How a Helix Reads Its Target: Lessons from a Nucleotidyltransferase Binder

The target is a putative nucleotidyltransferase from Campylobacterales, or perhaps one domain of it. Enzymes of this broad class transfer a nucleotide onto an acceptor. The binder is a small helical protein. Every structure and every binding effect described here is computed, not measured, so even a plausible result is only a prediction.

Target sequence: MTKHNTLVSQQDILDYLKSIKPKLLKDGVTDLGLFGSYAKGTNTYFSDIDIALKTTDRFVKRLSGIEALIYLDNLKEQIKRYFRLPVDICDTASLSKEKKDKLLKGIIYV

Starting design: GMQALLATVTRSYERHMRRIKAARTKAEGFRIADEFERLNNRRIREAGLSEEDKETVAELVGFKVRAQQIWVRENL

Co-folded model of the target and the binder:
Amino acid sequence: MTKHNTLVSQQDILDYLKSIKPKLLKDGVTDLGLFGSYAKGTNTYFSDIDIALKTTDRFVKRLSGIEALIYLDNLKEQIKRYFRLPVDICDTASLSKEKKDKLLKGIIYV
Amino acid sequence: GMQALLATVTRSYERHMRRIKAARTKAEGFRIADEFERLNNRRIREAGLSEEDKETVAELVGFKVRAQQIWVRENL
Repeated sequence: MTKHNTLVSQQDILDYLKSIKPKLLKDGVTDLGLFGSYAKGTNTYFSDIDIALKTTDRFVKRLSGIEALIYLDNLKEQIKRYFRLPVDICDTASLSKEKKDKLLKGIIYV
Repeated sequence: GMQALLATVTRSYERHMRRIKAARTKAEGFRIADEFERLNNRRIREAGLSEEDKETVAELVGFKVRAQQIWVRENL
């Protein structure tokens, strides 16, 4: 249920992510989590929702190239439509350990 | 433009994948995957595309390189 005229809470986002997690796991997407301002509790009315996930080898074997891009874009748009807020998706499979440690500080995995 | 670059990357992937499947060692396979990555990253840098479009094609190349590397690990 999309909340209207109120500030989206951290718990609202976590609950939604938990609801979609089983489907993502089936598709080969793991390590689903919330980071950034909503995870830190520093979010404002205009803050982006920052979502981390990991596309696994199983995902890549099934969806190579443009299909993978479409999948991730569809997921971003789905979350954006639900919350009516900008969403950034970070695929952590493409990040070095150093970049992950810096970028995902304070991440809340669901 | 963007469509032409995507087609070029796709054809490049097919050619390099055929060479990978003919490789006899993991080292040879990984070397061919590295060649694909370097070649197509250069094509992206030289393309007359926006930074957003270059990032999109770079993501595609990244997924294709991962597919090549998985195949090498599992088959060679």

The site on the target is mostly helical. Its greasy part includes F59, V60, I66, A68, L69 and L72, with the small G65 among them. Charged residues sit nearby: the acids D57 and D91, and the base K61. T55 and S64, in loops, add polar groups.

The binder meets this site with helix 3. In the starting design, F63 lies against T55, F59, V60, A68, L69 and L72, L60 rests on G65 and I66, and I70 covers D57, V60 and K61. E59 touches L69, and K64 touches G65. R66 hydrogen-bonds to T55, including its backbone, packs against V60 and forms a salt bridge with D91. R73 pairs with D57, and E74 with K61.

Each trial changes the working design, the best version so far. Mutations are carried forward only when the variant is predicted to bind better; otherwise the next trial returns to the same working design.

Problem: Trial 1. Briefly: T56→S/K64→M/R66→K, all on helix 3, and binding?

Solution: Impairs it, by a large predicted margin. K66 keeps the hydrogen bonds to T55 and the packing on V60, but loses R66's salt bridge with D91. M64 no longer holds G65, while S56 grazes L69 much as T56 did. The lost charge pairing probably matters, though the trial cannot separate it from the change at 64.

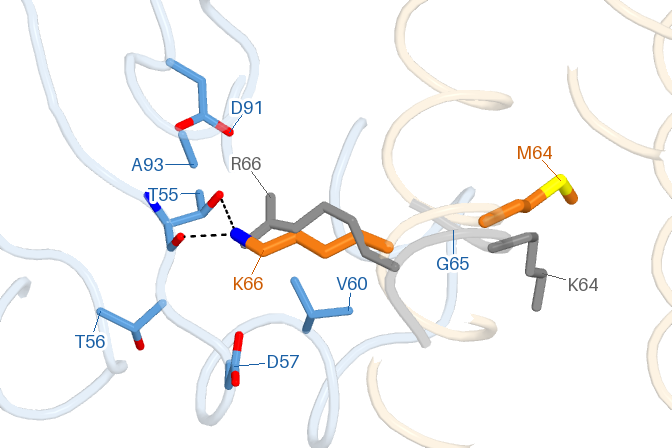
R66→K and K64→M near target residues T55, V60, G65 and D91, with old side chains gray, new ones orange and the target blue. Only one of the repeated predictions is pictured each time, with dashes for its possible hydrogen bonds; the discussion ignores those that don't recur across predictions.

Problem: Trial 2. Should A27→E/T56→I/G62→N be avoided? A27 is on helix 2, the others on helix 3.

Solution: Not necessarily; the combination is predicted to be neutral. Neither A27 nor E27 holds the target. I56 has only the same slight contact with L69 as T56, and N62 makes a glancing one with S94. With so little changed at the interface, a flat result is unsurprising. The working design stays as it was.

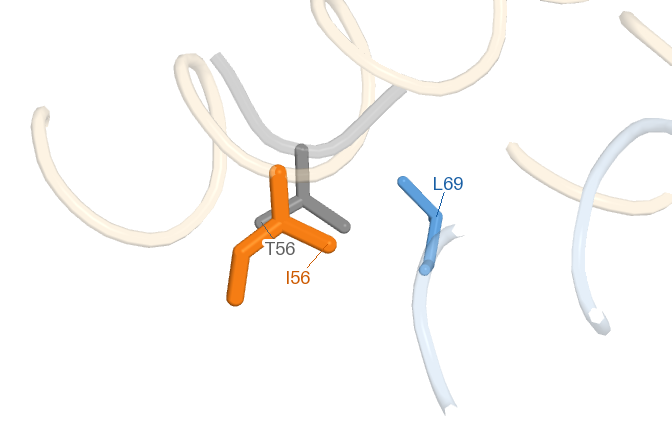
T56→I beside target residue L69.

Problem: Trial 3. In which direction does L60→M/E74→N, on helix 3, push binding?

Solution: Downward, and far, in the prediction. M60 still covers G65 and I66 and even adds L69, so its contacts don't explain the drop. At 74, the salt bridge with K61 disappears, leaving N74 with a faint touch. Asparagine has no charge to offer a lysine, which makes this the likelier cost, though the mutations were not tried separately.

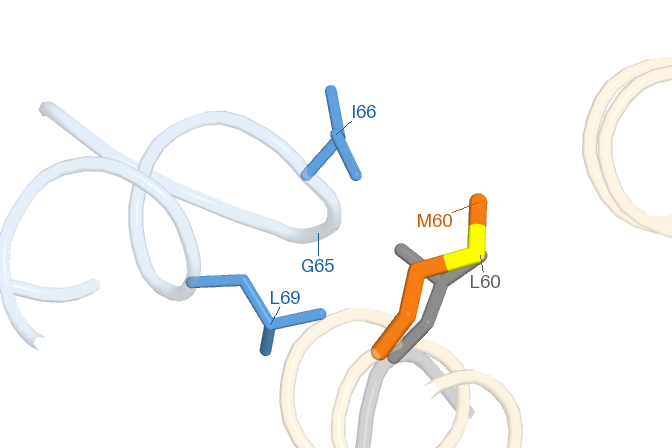
L60→M beside target residues G65, I66 and L69.

Problem: Trial 4. Briefly: F63→H/R66→L/A67→L, on helix 3, and binding?

Solution: Impairs it strongly, by prediction. The model does not settle on a reliable placement for this variant, so its new contacts cannot be read. What is at stake is clear from the working design: F63's broad greasy contact, R66's bonds to T55 and D91, and A67's light touch on V60. Leucine at 66 cannot replace the arginine's charge, but the blame remains shared.

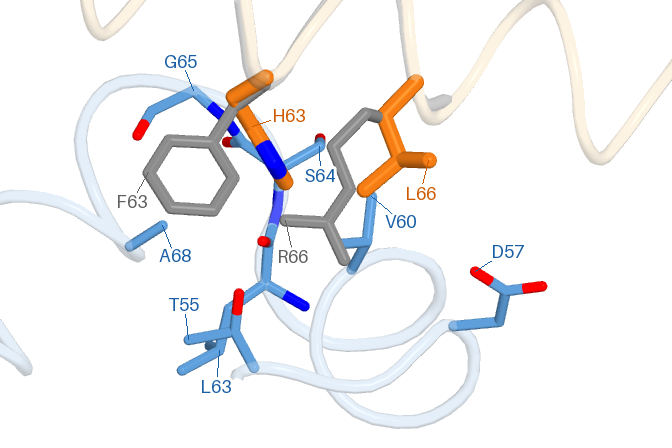
F63→H and R66→L laid onto the earlier pose, near target residues T55, V60, A68 and D57.

Problem: Trial 5. Should F63→Q/R66→Q/R73→N, on helix 3, be avoided?

Solution: Yes, predicted binding drops sharply. Again there is no trustworthy arrangement to inspect. The mutations replace an aromatic ring with a polar side chain and remove both arginine charges, which had faced D91 and D57. Either loss could plausibly hurt, and this trial does not rank them.

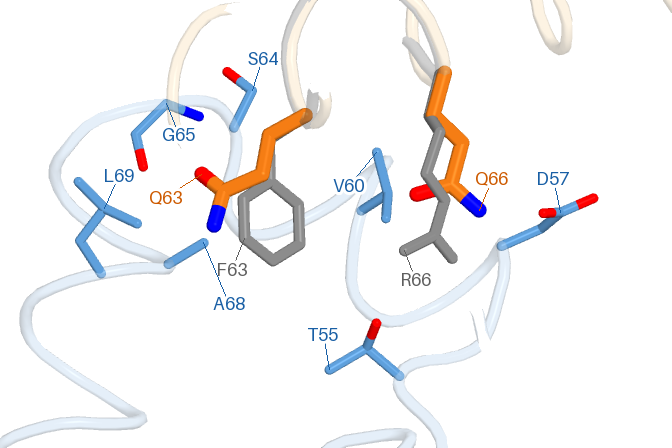
F63→Q and R66→Q laid onto the earlier pose, near target residues T55, V60, A68 and L69.

Problem: Trial 6. In which direction does E59→F/R66→E, on helix 3, push binding?

Solution: Downward, with a large predicted loss. This time the interface can be read. F59 spreads over A68, L69 and L72, more than E59 covered. E66, however, puts a negative charge close to the acidic D91, where R66 had formed a salt bridge. It keeps a hydrogen bond to T55 but loses the one to its backbone. Repulsion between like charges is the likeliest reason, since the greasy contact at 59 grows.

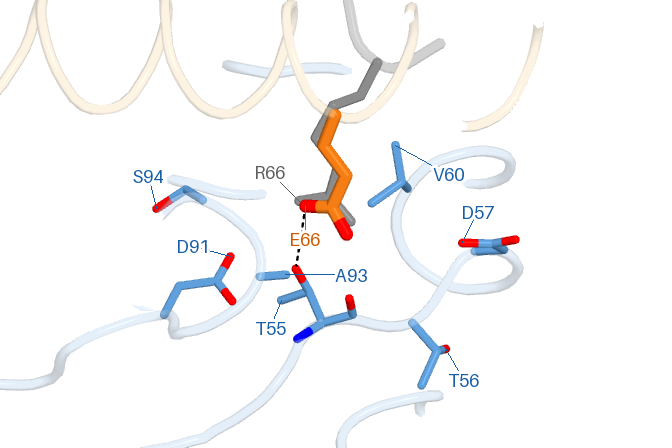
R66→E near target residues T55, V60, D91 and A93.

Problem: Trial 7. Briefly: L60→W/R66→S, on helix 3, and binding?

Solution: Impairs it, with a large predicted drop. The binder's position becomes uncertain, so W60 cannot be credited with any contact. L60 had packed on G65 and I66, and R66 had bridged to D91. Serine is short and uncharged, so it cannot replace that bridge; whether the bulky W60 also hurts is left open.

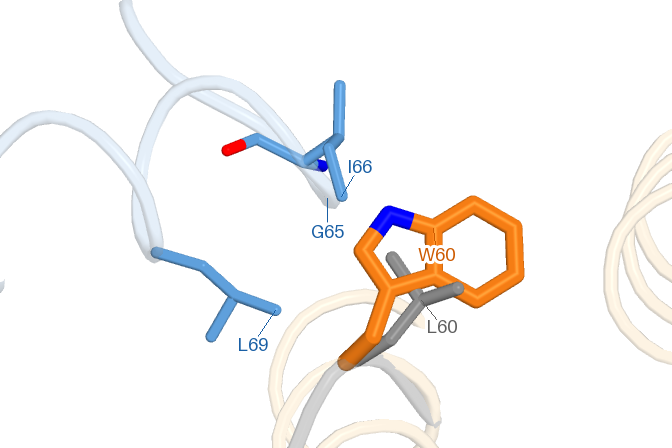
L60→W laid onto the earlier pose, beside target residues G65, I66 and L69.

Problem: Trial 8. Should R66→Y/A67→G/E74→D, on helix 3, be avoided?

Solution: Yes, binding is predicted to fall far. No dependable pose emerges. Tyrosine can hydrogen-bond and pack, but it lacks the positive charge that R66 offers D91. D74 keeps the negative charge that E74 pairs with K61, on a shorter side chain. The loss at 66 is a reasonable suspect, not a proven one.

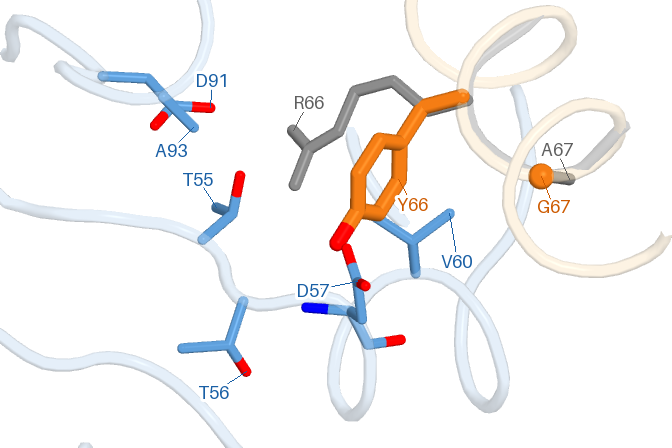
R66→Y and A67→G laid onto the earlier pose, near target residues T55, V60, D57 and D91.

Problem: Trial 9. In which direction does I44→V/G48→N/E59→W push binding? I44 is on helix 2, G48 in a loop and E59 on helix 3.

Solution: Upward, by a clear predicted step, and all of these mutations join the working design. Where E59 touched only L69, W59 packs on A68, L69, L72 and D91 and hydrogen-bonds to D91. Its large aromatic side chain, which can also hydrogen-bond, suits a greasy patch beside an acid. R66 gains a salt bridge with D57, and T56 now packs on L69. F63 shifts from L69 and L72 toward G65, and K64 loosens its hold there. Positions 44 and 48 don't touch the target, so W59 is the likely source of the gain, but it was not tested alone.

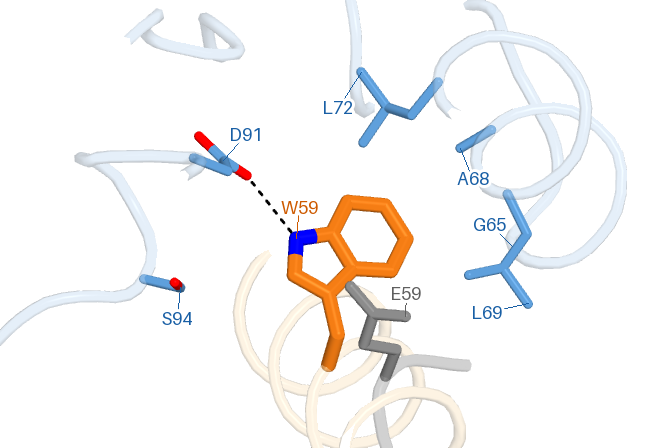
E59→W near target residues A68, L69, L72 and D91.

Problem: Trial 10. Briefly: L60→A/F63→G/A67→K, on helix 3, and binding?

Solution: Impairs it; the predicted loss is large. In the working design, L60 now packs on G65 and L69, and F63 on F59, V60, S64, G65 and A68. The mutations strip most of that greasy bulk, and the variant's own contacts can't be resolved. Lost size is a fair explanation, although K67 also adds a charge near V60.

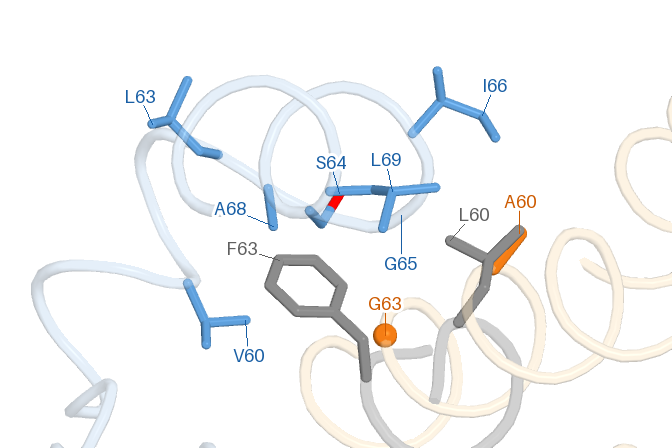
F63→G and L60→A near target residues V60, G65, A68 and L69.

Problem: Trial 11. Should R66→V/R73→Y, on helix 3, be avoided?

Solution: Yes, a steep drop in binding is predicted. Both arginines form salt bridges with D57 in the working design, and R66 also hydrogen-bonds to T55. Neither replacement carries a charge, so D57 probably loses its partners. The pose is too uncertain to check this directly.

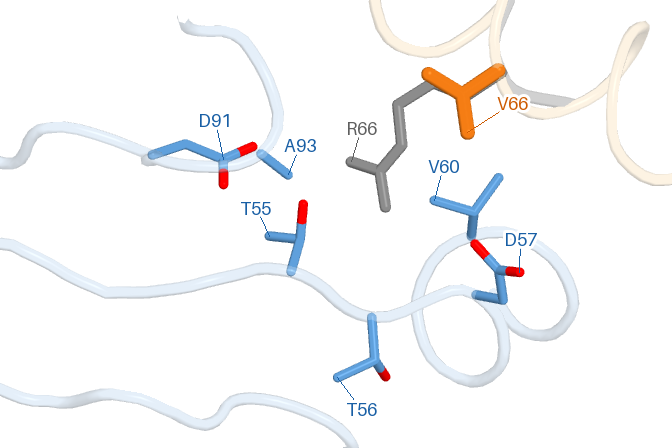
R66→V laid onto the earlier pose, near target residues T55, D57, V60 and D91.

Problem: Trial 12. In which direction does W59→F/F63→Q/I70→L, on helix 3, push binding?

Solution: Downward, and by a wide predicted margin. Phenylalanine cannot make W59's side-chain hydrogen bond to D91, and Q63 puts a polar group where F63 met F59, V60 and A68. L70 stays greasy in place of I70, which covered D57, V60 and K61. Without a settled structure, the share of each is unknown.

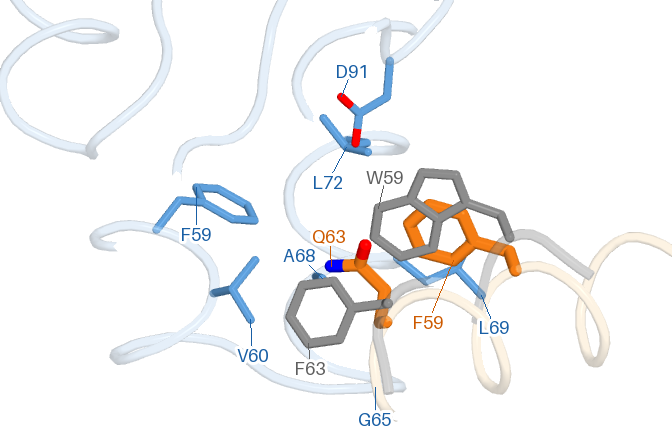
F63→Q and W59→F near target residues V60, A68, L69 and D91.

Problem: Trial 13. Briefly: F63→I/R66→V/I70→N, on helix 3, and binding?

Solution: Impairs it heavily, according to the prediction. I63 is still greasy but has no aromatic ring, V66 drops the charge facing D57, and N70 is polar where I70 packed on V60. The model gives no firm picture of what replaces those contacts, so the mutations can be judged only together.

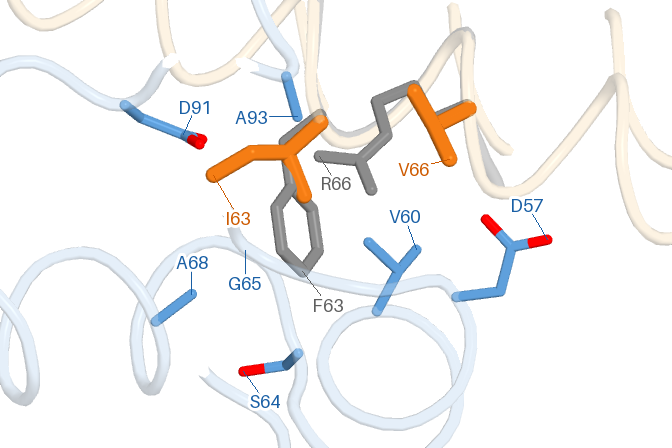
F63→I and R66→V laid onto the earlier pose, near target residues D57, V60, G65 and A68.

Problem: Trial 14. Should K64→A/R73→F, on helix 3, be avoided?

Solution: Yes, binding is predicted to drop a long way. Here the contacts are visible. K64 only grazed G65, so A64 gives up little. F73 touches nothing steadily, whereas R73 had a salt bridge with D57. W59 also loses its hydrogen bond to D91 and its packing on A68, while F63 picks up T55 and L72. The missing charge at 73 is the probable main cost.

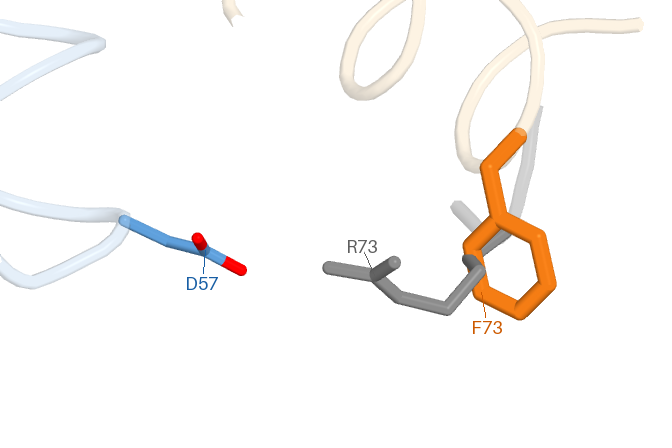
R73→F beside target residue D57.

Problem: Trial 15. In which direction does L60→W/F63→V/R66→I, on helix 3, push binding?

Solution: Downward, with another large loss predicted. V63 is smaller than F63 and not aromatic, and I66 cannot form R66's salt bridge with D57. W60 appears again alongside a lost arginine, so its own effect stays hidden. No reliable new contacts can be described.

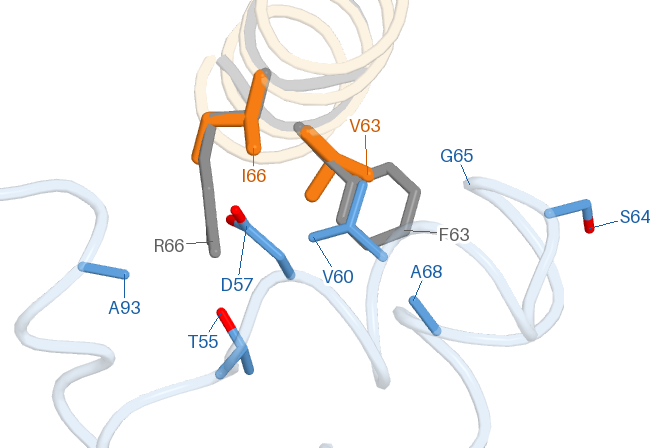
F63→V and R66→I laid onto the earlier pose, near target residues T55, D57, V60 and A68.

Problem: Trial 16. Briefly: L60→K/F63→Y, on helix 3, and binding?

Solution: Impairs it, and the predicted damage is large. K60 places a charge where L60 packed on G65 and L69. Y63 keeps the aromatic ring but adds a polar hydroxyl among F59, V60 and A68. Either could disturb a greasy surface; the unresolved pose does not say which does.

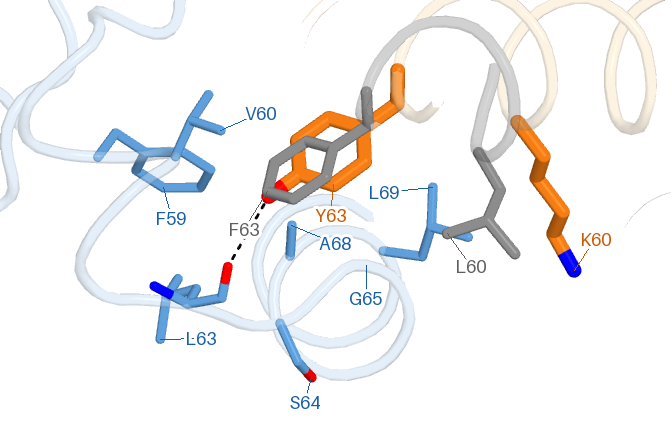
F63→Y and L60→K near target residues F59, V60, G65 and L69.

Problem: Trial 17. Should L60→Y/K64→Y, on helix 3, be avoided?

Solution: No, the pair is predicted to improve binding clearly, and both mutations are carried forward. Y60 packs on G65, I66 and L69, regaining the I66 contact that L60 had lost in the working design. Y64 packs on G65 and hydrogen-bonds to its backbone, where K64 made only a slight touch. L6, on helix 1, now reaches L69 too. Tyrosine offers both a broad ring and a polar group, which plausibly suits this surface, but the pair was not split.

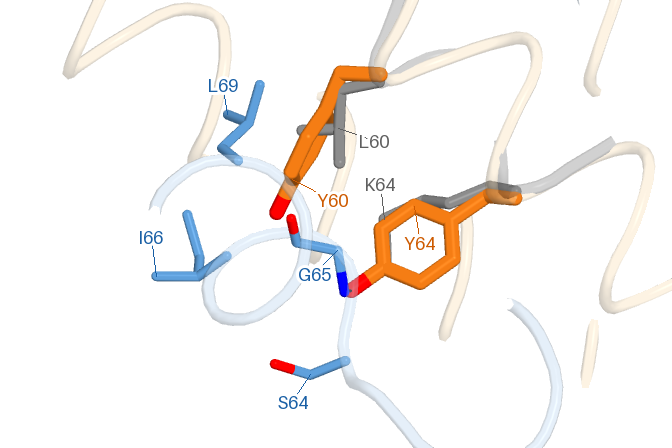
L60→Y and K64→Y near target residues G65, I66 and L69.

Problem: Trial 18. In which direction does F63→V/Y64→I/I70→K, on helix 3, push binding?

Solution: Downward, far below the working design in the prediction. I64 cannot make Y64's side-chain hydrogen bond to G65, V63 gives up the aromatic ring, and K70 puts a charge where I70 packed on V60 and also near the basic K61. Any of these may contribute, and the model offers no stable arrangement to decide among them.

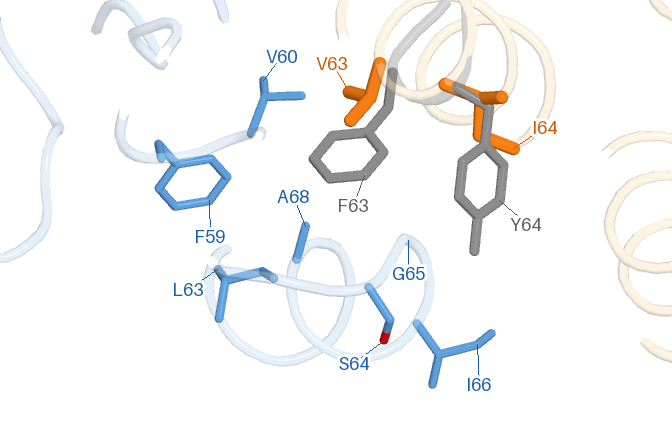
F63→V and Y64→I laid onto the earlier pose, near target residues F59, V60, G65 and A68.

Problem: Trial 19. Briefly: R66→H/I70→F, on helix 3, and binding?

Solution: Impairs it, again with a large predicted loss. Histidine is smaller than arginine and often uncharged, so it is a weaker partner for D57. F70 is greasy like I70 but bulkier, and may not fit over D57, V60 and K61. The pose is unresolved and the effects cannot be separated.

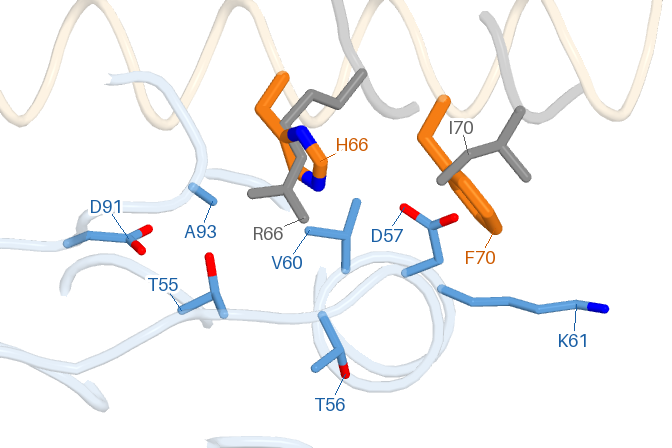
R66→H and I70→F near target residues T55, D57, V60 and K61.

The best design overall is therefore the one from trial 17, which carries I44→V/G48→N/E59→W/L60→Y/K64→Y. It is predicted to bind far better than the start, with a confidently modelled interface.

Final design: GMQALLATVTRSYERHMRRIKAARTKAEGFRIADEFERLNNRRVREANLSEEDKETVAWYVGFYVRAQQIWVRENL

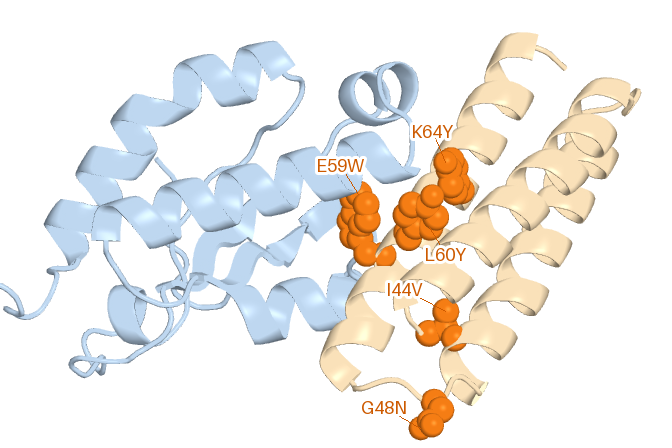
The whole final complex, with the target pale blue, the binder pale orange and the side chains that differ from the start shown as orange spheres.

What does this target want from a binder? The predictions favor one helix that combines aromatic packing with well-placed charges. Position 59 favors tryptophan, which covers A68, L69 and L72 and bonds to D91. Positions 60 and 64 favor tyrosines around G65, I66 and L69, though these are supported only as a pair. Position 63 favors phenylalanine: every replacement tried, whether polar, small, aliphatic or tyrosine, came with a large predicted loss, always alongside other mutations.

Position 66 favors arginine, which serves T55, V60 and D57 together. No substitute held up in any trial, even lysine, although each was tested in company. Position 73 also favors a positive charge facing D57, and position 74 a negative one facing K61. Position 70 favors isoleucine, with the same caveat about combined mutations.

The predictions advise against an acid near D91, against removing the arginines that answer D57, and against trading the greasy contacts at 63 and 70 for polar groups. They also suggest that gaining a greasy contact does not make up for losing a charge pair. Testing the mutations one at a time would show which of these preferences stand on their own.